# Editing a nanobody against a RelE/ParE family toxin

The target is a type II toxin-antitoxin system RelE/ParE family toxin from Bacteroidota.

Target sequence: MKVKIHPKALATIDAISDFVESKNTKGSGRRYAMRFKATILKLAIPNIDYPVCHHPTLAQFKYSCSHFNDWVIVFKVNQNKELVVYEIIHASLLG

Starting nanobody, numbered sequentially along the chain: EVQLLESGGGEVQPGGSLRLSCAASGFTLSDYTMSWYRQAPGKQREWVSTINHIGLPIYAESVKGRFTISRDNAKNTLYLQMSSLRAEDTAVYYCAASSKGLFGTLLNGGAAPDYWGQGTLVTVKP

The two are predicted to dock like this:
């Protein structure tokens, strides 16, 4: 199954990486981003139905959710059977 | 040329309602992280609400439950429905657009949004 990351979600991972780097040791941001992307790649499991998110708006639009630490990964499987990550949101913003 | 044009401001009684509009031109509004900010006299501009490219709304704690952000993609227009208005809601309200996601838009007071409207005045009078 092919995995795609929306440009805004990719930019968010980069912003998170810069934030982690600014608060921690040299190279920490790069390692954090690598783990984040590895977690996203592991979401692609063939022939599985992903439950919709609990959040009412995300559920209404049929988005699925997963987590990396306190970050919520918002994704869907499209018509081409590709897993697309559309947004990354800190859990504190979802309520 | 990119433009954001706010309208709908005015005077209202406490507990009243107003709907602000922000007409966008020169770009597709639904491709951007769209926000409302406000600035009261003598205060710093503060974030009010954001709706991202996938339609997820988020709110500052001070307005949660009273304000509703929305958009109409066909009209390329952003809205802010304000209800249960209070004196402390008196401010100039600004529409803003950012090419970043939610986190990048709001980080450290936000990198400045890419585009701003001119503002519309909301006055809640006694």
């Amino acid at each position: 199954m092919k995995v795609k990351i929306h440009p805004k979600a990719l930019a968010t991972i980069d912003a998170i990486s810069d934030f982690v780097e600014s608060k921690n040791t040299k190279g920490s941001g790069r390692r954090y981003a690598m783990r984040f992307k590895a977690t996203i790649l592991k979401l692609a499991i063939p022939n599985i139905d992903y439950p919709v998110c609990h959040h009412p708006t995300l559920a209404q639009f049929k988005y699925s959710c997963s987590h990396f630490n306190d970050w919520v990964i918002v994704f869907k499987v499209n018509q081409n059977k590709e897993l697309v990550v559309y947004e990354i949101i800190h859990a504190s913003l979802l309520g | 040329e990119v433009q954001l044009l706010e309208s709908g401001g005015g005077e209202v009684q406490p507990g009243g309602s107003l709907r602000l509009s922000c007409a966008a031109s020169g770009f597709t509004l639904s491709d951007y992280t769209m926000s409302w900010y406000r600035q009261a006299p003598g205060k710093q501009r503060e974030w009010v609400s954001t709706i991202n490219h996938i339609g997820l709304p988020i709110y500052a704690e001070s307005v949660k439950g009273r304000f509703t952000i929305s958009r109409d993609n066909a009209k390329n227009t952003l809205y802010l429905q304000m209800s249960s208005l209070r004196a402390e809601d008196t401010a100039v309200y600004y529409c803003a657009a950012s090419s970043k996601g939610l986190f990048g838009t709001l980080l450290n007071g936000g990198a400045a949004p890419d585009y701003w409207g001119q503002g519309t005045l909301v006055t809640v009078k006694p």

None of these binders has been made or assayed; all structures and binding effects are predictions.

## Round 1

The binder's His53 touches target His6, Lys8 and Glu87 and hydrogen-bonds to Tyr86's backbone, while its Leu102 touches target Ile89. True or false: histidine 53 to threonine with leucine 102 to asparagine would boost predicted affinity?

Result: False; predicted affinity falls sharply, and no reliable binding arrangement emerges. Either smaller, polar replacement could be giving up needed packing.

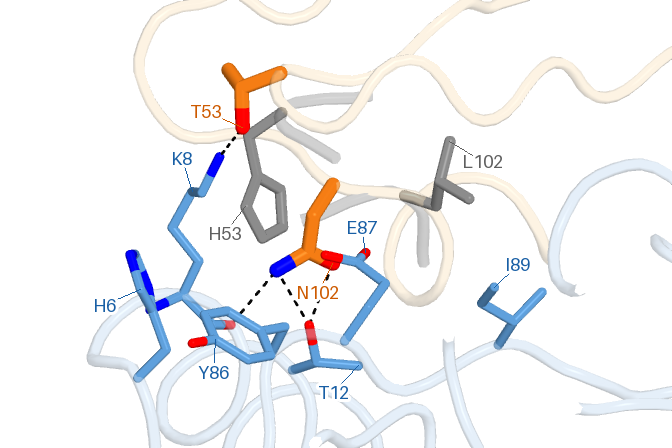
Histidine 53 to threonine and leucine 102 to asparagine (old side chains gray, new orange), with target His6, Lys8, Glu87 and Ile89 (blue). The close-ups each come from a single predicted structure, whose polar contacts are dashed; only those that persist from model to model count as bonds in the text.

## Round 2

Binder Leu56 sits among target Thr57, Leu58, Ile89 and Leu94. After leucine 56 to tryptophan, how does binding compare with the start?

Result: Predicted binding is far worse, with no dependable placement. This largely hydrophobic patch may be too cramped for tryptophan.

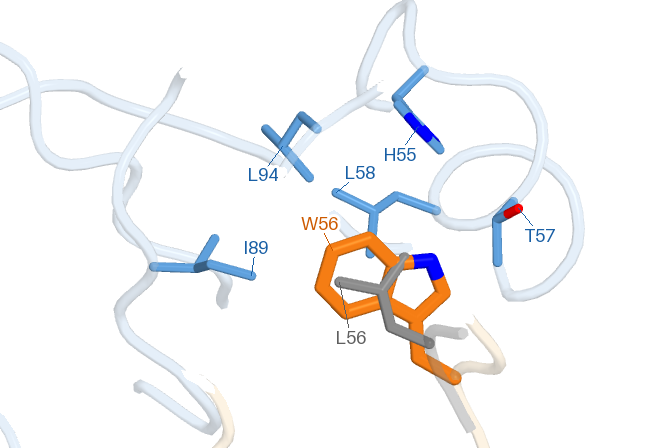
Leucine 56 to tryptophan, with target Thr57, Leu58, Ile89 and Leu94.

## Round 3

Near Leu56 in CDR2, binder Ile54 rests against target Tyr63 and Tyr86. Do isoleucine 54 to threonine and leucine 56 to asparagine make the association less stable?

Result: Yes, the modelled association is much less stable and its geometry uncertain. Polar side chains probably cover these nonpolar surfaces poorly.

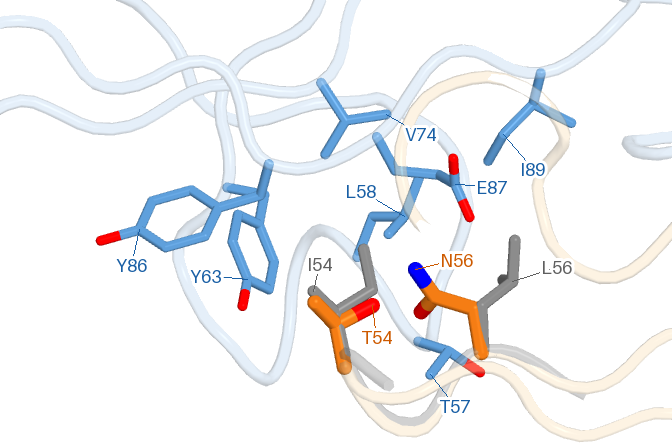
Isoleucine 54 to threonine and leucine 56 to asparagine, overlaid on the earlier pose, with target Leu58, Tyr63, Tyr86 and Ile89.

## Round 4

Binder Pro57 touches target Thr57. Is proline 57 to isoleucine worth pursuing?

Result: No, it is predicted to bind worse. Isoleucine finds no lasting contact, and binder Phe103 loses target Ala15. Proline's rigidity may help shape CDR2.

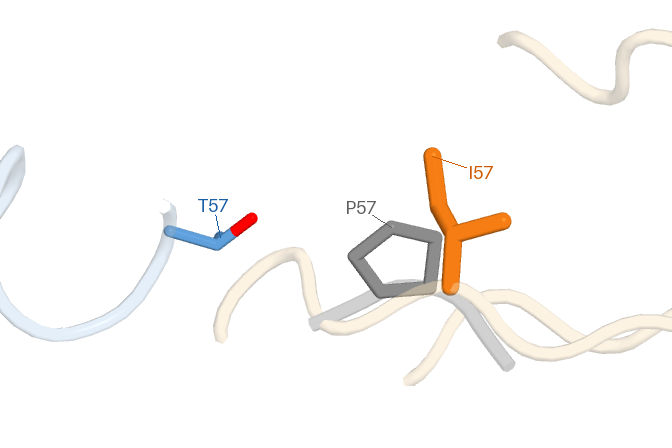
Proline 57 to isoleucine, with target Thr57.

## Round 5

Binder Leu107, in CDR3, has no consistent target contact. True or false: leucine 107 to isoleucine would raise predicted affinity?

Result: False; computed affinity stays about level, so the starting design stands. Isoleucine reaches target Phe19, but an added contact need not bring a gain.

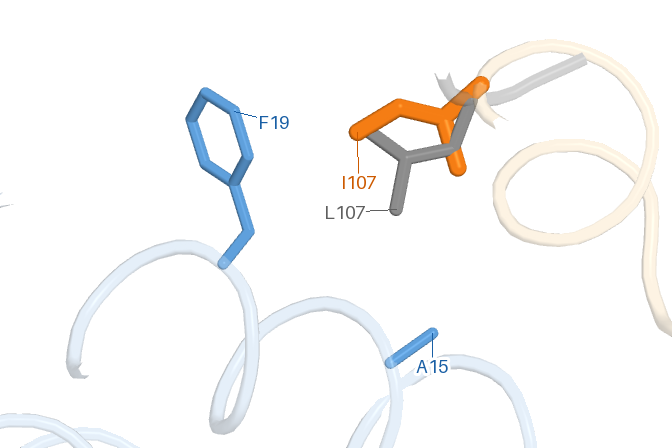
Leucine 107 to isoleucine, with target Ala15 and Phe19.

## Round 6

Binder Phe103 lies against target Ala15, Ile16, Phe19 and Trp71. Following phenylalanine 103 to tyrosine and leucine 107 to arginine, how does binding compare?

Result: Predicted binding is better, and both edits carry forward. Tyr103 trades target Phe19 for Thr12, while Arg107 grazes target Ala15 and Asp18. The hydroxyl may suit a partly polar site, or arginine may attract the aspartate.

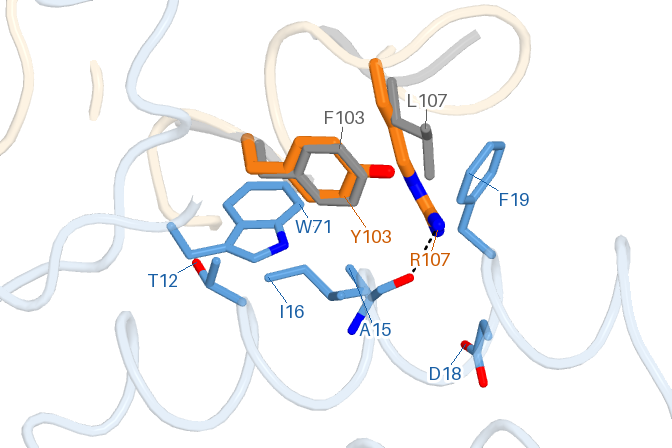
Phenylalanine 103 to tyrosine and leucine 107 to arginine, with target Thr12, Ala15, Asp18 and Trp71.

## Round 7

Binder Ile54 now touches target Tyr63, and Tyr103 touches target Thr12, Ala15, Ile16 and Trp71. Do isoleucine 54 to methionine and tyrosine 103 to aspartate destabilize the complex?

Result: Yes, predicted stability drops steeply. Met54 adds target Val74, Tyr86 and Glu87, but Asp103 keeps only Trp71, and contacts with target Leu93 and Leu94 disappear. Replacing a ring with a charge plausibly outweighs the added packing, though methionine may share the blame.

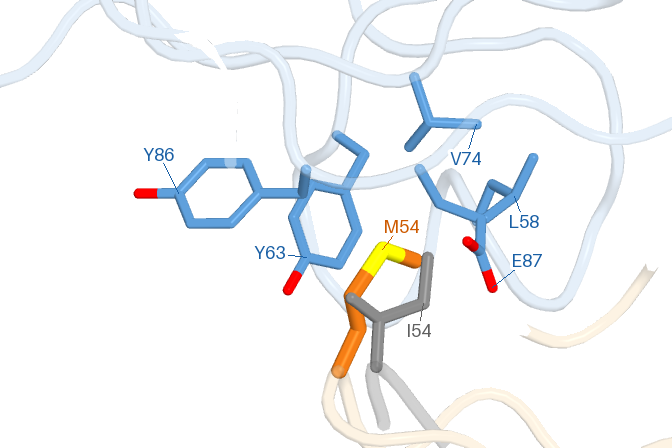
Isoleucine 54 to methionine, with target Tyr63, Val74, Tyr86 and Glu87.

## Round 8

Binder Asn52 hydrogen-bonds to target Glu87, while the binder's His53 retains its original contacts and Gly104 has no steady partner. Is a variant combining asparagine 52 to serine, histidine 53 to phenylalanine and glycine 104 to leucine worth pursuing?

Result: Yes, it is predicted to bind better, and all three edits stay. The hydrogen bonds from positions 52 and 53 go, but Phe53 covers target His6, Lys8, Tyr86 and Glu87, and Leu104 meets Ala11, Thr12 and Ala15 on a target helix. Added nonpolar packing may explain the gain, which belongs to the edits jointly.

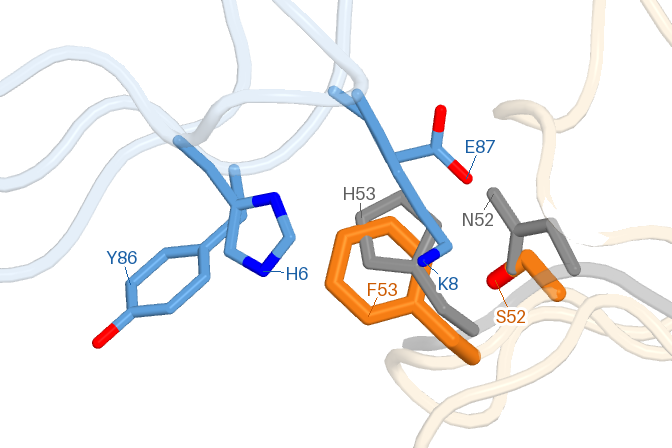
Histidine 53 to phenylalanine and asparagine 52 to serine, with target His6, Lys8, Tyr86 and Glu87.

## Round 9

Alongside those new contacts, binder Ser99's backbone hydrogen-bonds to target Lys8. True or false: phenylalanine 53 to histidine, serine 99 to lysine and leucine 104 to phenylalanine would boost predicted affinity?

Result: False; expected affinity is far lower. His53 loses target Glu87 but regains the bond to Tyr86, and Phe104 touches only target Ala15. Lys99 keeps the backbone bond, though its charge may repel target Lys8.

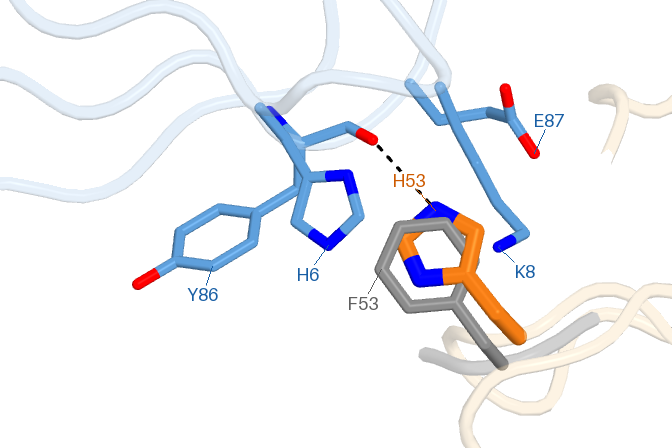
Phenylalanine 53 to histidine, with target His6, Lys8, Tyr86 and Glu87.

## Round 10

Binder Lys100 just brushes target Lys8. Following lysine 100 to leucine, how does binding compare with the best design so far?

Result: Modelled binding improves, and the edit is kept. Leucine also only brushes Lys8, so relief of charge repulsion is a plausible reason. Among other shifts, binder Leu106 gains target Leu93 and binder Leu104 loses target Ala11.

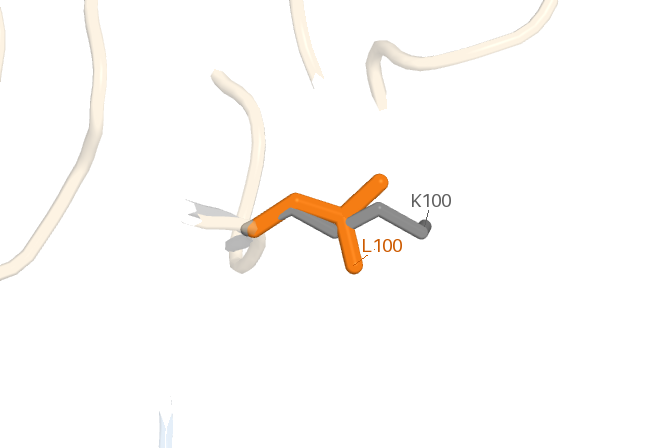
Lysine 100 to leucine, with no target residue near enough to draw.

## Round 11

Binder Phe53 spans target His6, Lys8, Tyr86 and Glu87, and binder Ser99's backbone bonds to Lys8. Do phenylalanine 53 to methionine and serine 99 to aspartate make the association less stable?

Result: Yes, computed stability falls greatly. Asp99 forms a salt bridge with target Lys8, but Met53 loses target Tyr86 and Glu87. The charge pair may not repay the lost ring, although neither edit is tried alone.

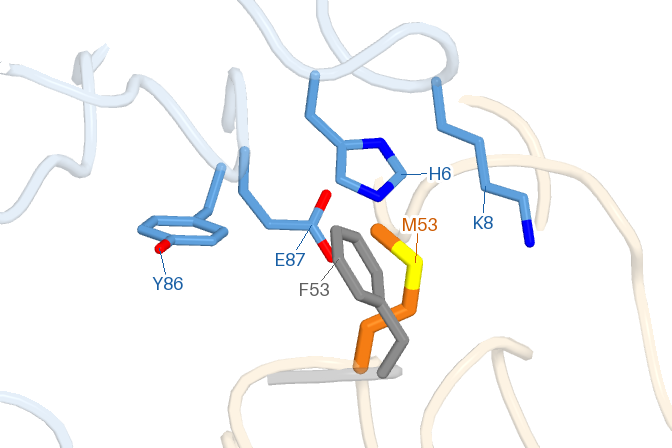
Phenylalanine 53 to methionine, with target His6, Lys8, Tyr86 and Glu87.

## Round 12

Binder Ile54 contacts target Tyr63, Tyr86 and Glu87; binder Leu102 touches target Ile89 and hydrogen-bonds through its backbone to Glu87. Is isoleucine 54 to lysine with leucine 102 to asparagine worth pursuing?

Result: No, predicted binding is far weaker, with no trustworthy pose. Both edits put polar groups where hydrophobic side chains had packed, which is probably costly.

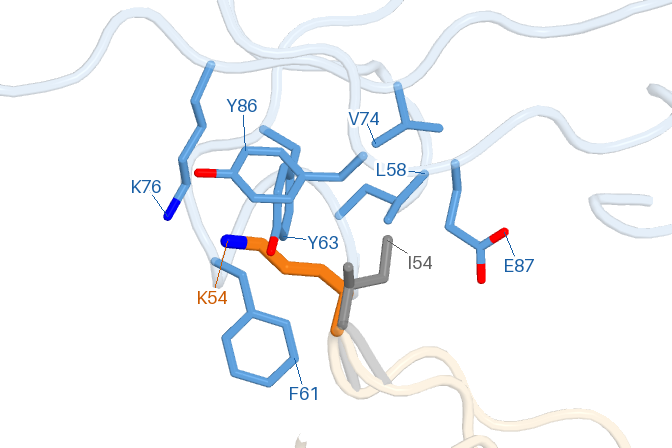
Isoleucine 54 to lysine, overlaid on the earlier pose, with target Tyr63, Tyr86 and Glu87.

## Round 13

Binder Leu104 rests on target Thr12 and Ala15. True or false: leucine 104 to glutamine would increase predicted affinity?

Result: False; predicted affinity goes down. Glutamine keeps only Ala15, and binder Tyr103 trades target His90 for Ile16. An amide probably covers this helix face less well than leucine.

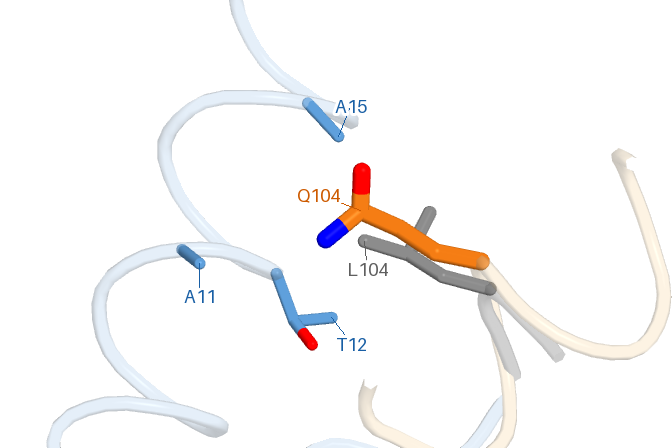
Leucine 104 to glutamine, with target Ala11, Thr12 and Ala15.

## Round 14

Binder Leu104 again starts against target Thr12 and Ala15. Following leucine 104 to isoleucine, how does binding compare?

Result: It is predicted to be far worse. Isoleucine keeps both contacts and adds target Ala11, so contacts do not explain the loss. Branching nearer the backbone might strain the loop.

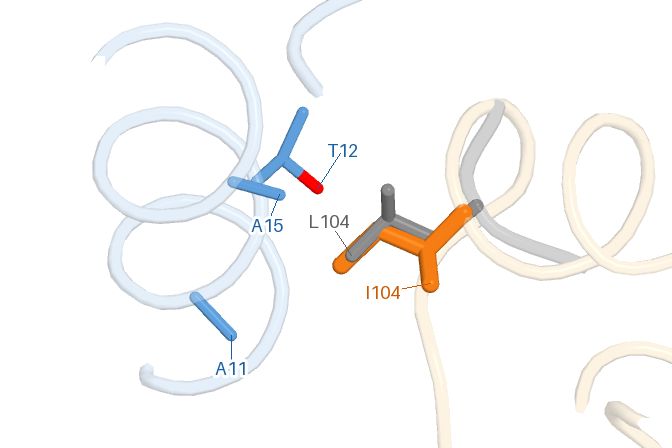
Leucine 104 to isoleucine, with target Ala11, Thr12 and Ala15.

## Round 15

Binder Pro57 touches target Thr57, and binder Gly101 skims target Lys8 and Glu87. Do proline 57 to leucine and glycine 101 to lysine destabilize the association?

Result: Yes, modelled stability is far lower, and the binder cannot be placed reliably. Proline and glycine have unusual backbone preferences, so either edit could distort its loop.

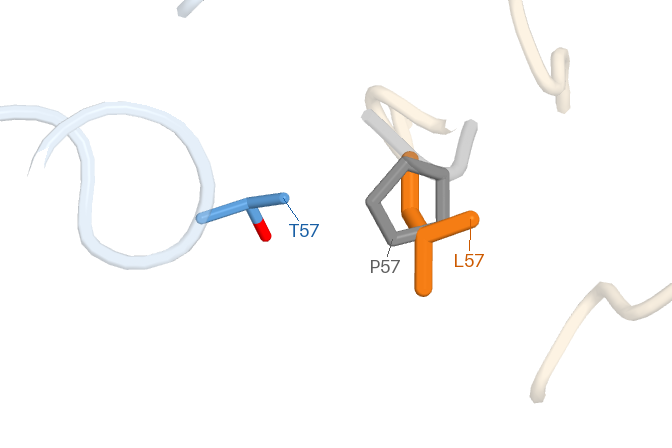
Proline 57 to leucine, with target Thr57.

## Round 16

Binder Leu102 touches target Ile89, its backbone bonded to target Glu87. Is leucine 102 to phenylalanine worth pursuing?

Result: No, expected binding is much worse. Both interactions persist and binder Ser52 gains a hydrogen bond to Glu87, leaving the drop unexplained by contacts.

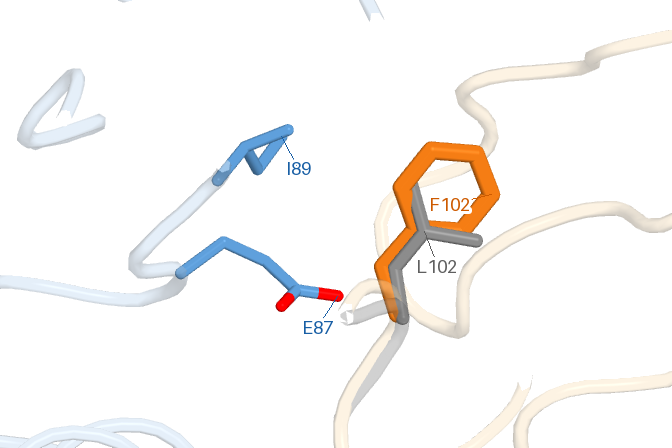
Leucine 102 to phenylalanine, with target Glu87 and Ile89.

## Round 17

In the binder, Gly101 skims target Lys8 and Glu87, Leu106 rests on target Leu93, and Arg107 grazes target Ala15 and Phe19. True or false: glycine 101 to arginine, leucine 106 to valine and arginine 107 to glycine would boost predicted affinity?

Result: False; computed affinity plunges, and no clear pose emerges. Crowding at 101, shorter reach at 106 or flexibility at 107 could each contribute.

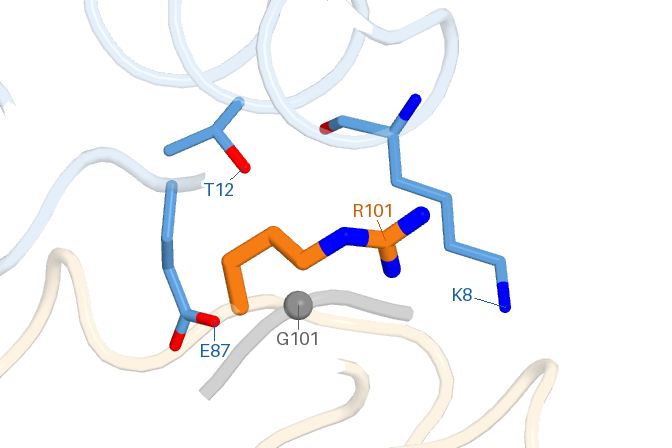
Glycine 101 to arginine, with target Lys8, Thr12 and Glu87.

## Round 18

Binder Gly55 lightly touches target Thr57 and Phe61, while binder Leu102 and Arg107 sit as before. Following glycine 55 to valine, leucine 102 to asparagine and arginine 107 to methionine, how does binding compare?

Result: Predicted binding is far worse, with no credible placement. Every variant carrying Asn102 fares this way, which makes it a suspect, though it never appears alone.

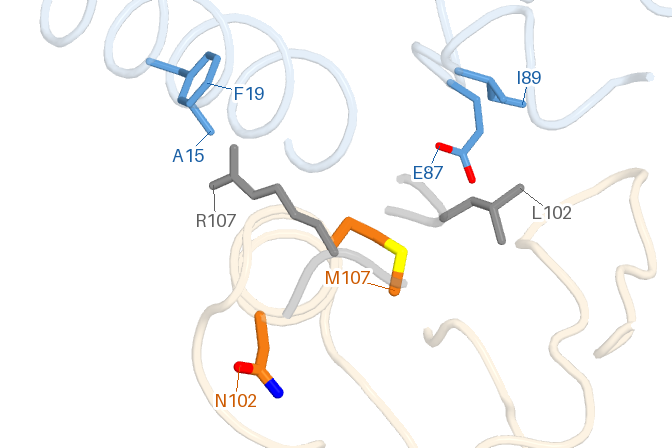
Arginine 107 to methionine and leucine 102 to asparagine, overlaid on the earlier pose, with target Ala15, Phe19, Glu87 and Ile89.

## What this target wants from a binder

The best design comes from round 10 and is predicted to bind far better than the start. It carries Ser52, Phe53, Leu100, Tyr103, Leu104 and Arg107.

Final sequence: EVQLLESGGGEVQPGGSLRLSCAASGFTLSDYTMSWYRQAPGKQREWVSTISFIGLPIYAESVKGRFTISRDNAKNTLYLQMSSLRAEDTAVYYCAASSLGLYLTLRNGGAAPDYWGQGTLVTVKP

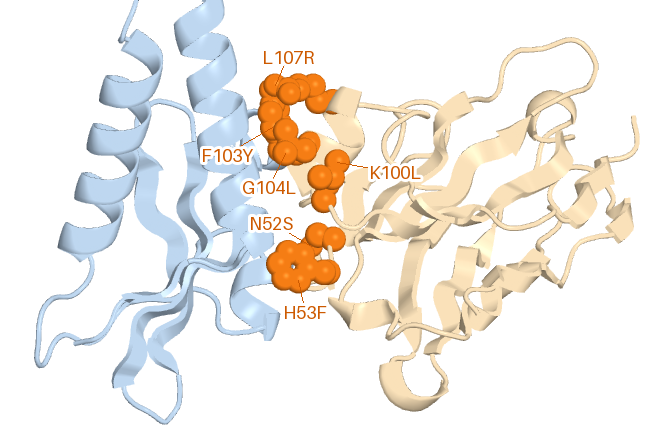
The final complex, with the target pale blue, the binder pale orange and the changed side chains as orange spheres.

In CDR2, the predictions favor phenylalanine at 53 over target His6, Lys8, Tyr86 and Glu87, isoleucine at 54 against target Tyr63 and Tyr86, leucine at 56 against target Leu58 and Leu94, and proline at 57.

In CDR3, they favor leucine at 102 on target Ile89, an aromatic ring at 103 against target Trp71, and leucine at 104 on target Thr12 and Ala15. Near target Lys8, which hydrogen-bonds to the backbones of binder Asp31 and Ser99, they prefer uncharged leucine to lysine at 100.

Single edits argue against tryptophan at 56, phenylalanine at 102, isoleucine at 57 or 104, and glutamine at 104. Combined edits warn, less decisively, against polar or charged replacements at 54, 56 and 102, aspartate at 103, and long basic side chains at 101. Overall, the predictions favor hydrophobic side chains of the right shape over simply adding contacts.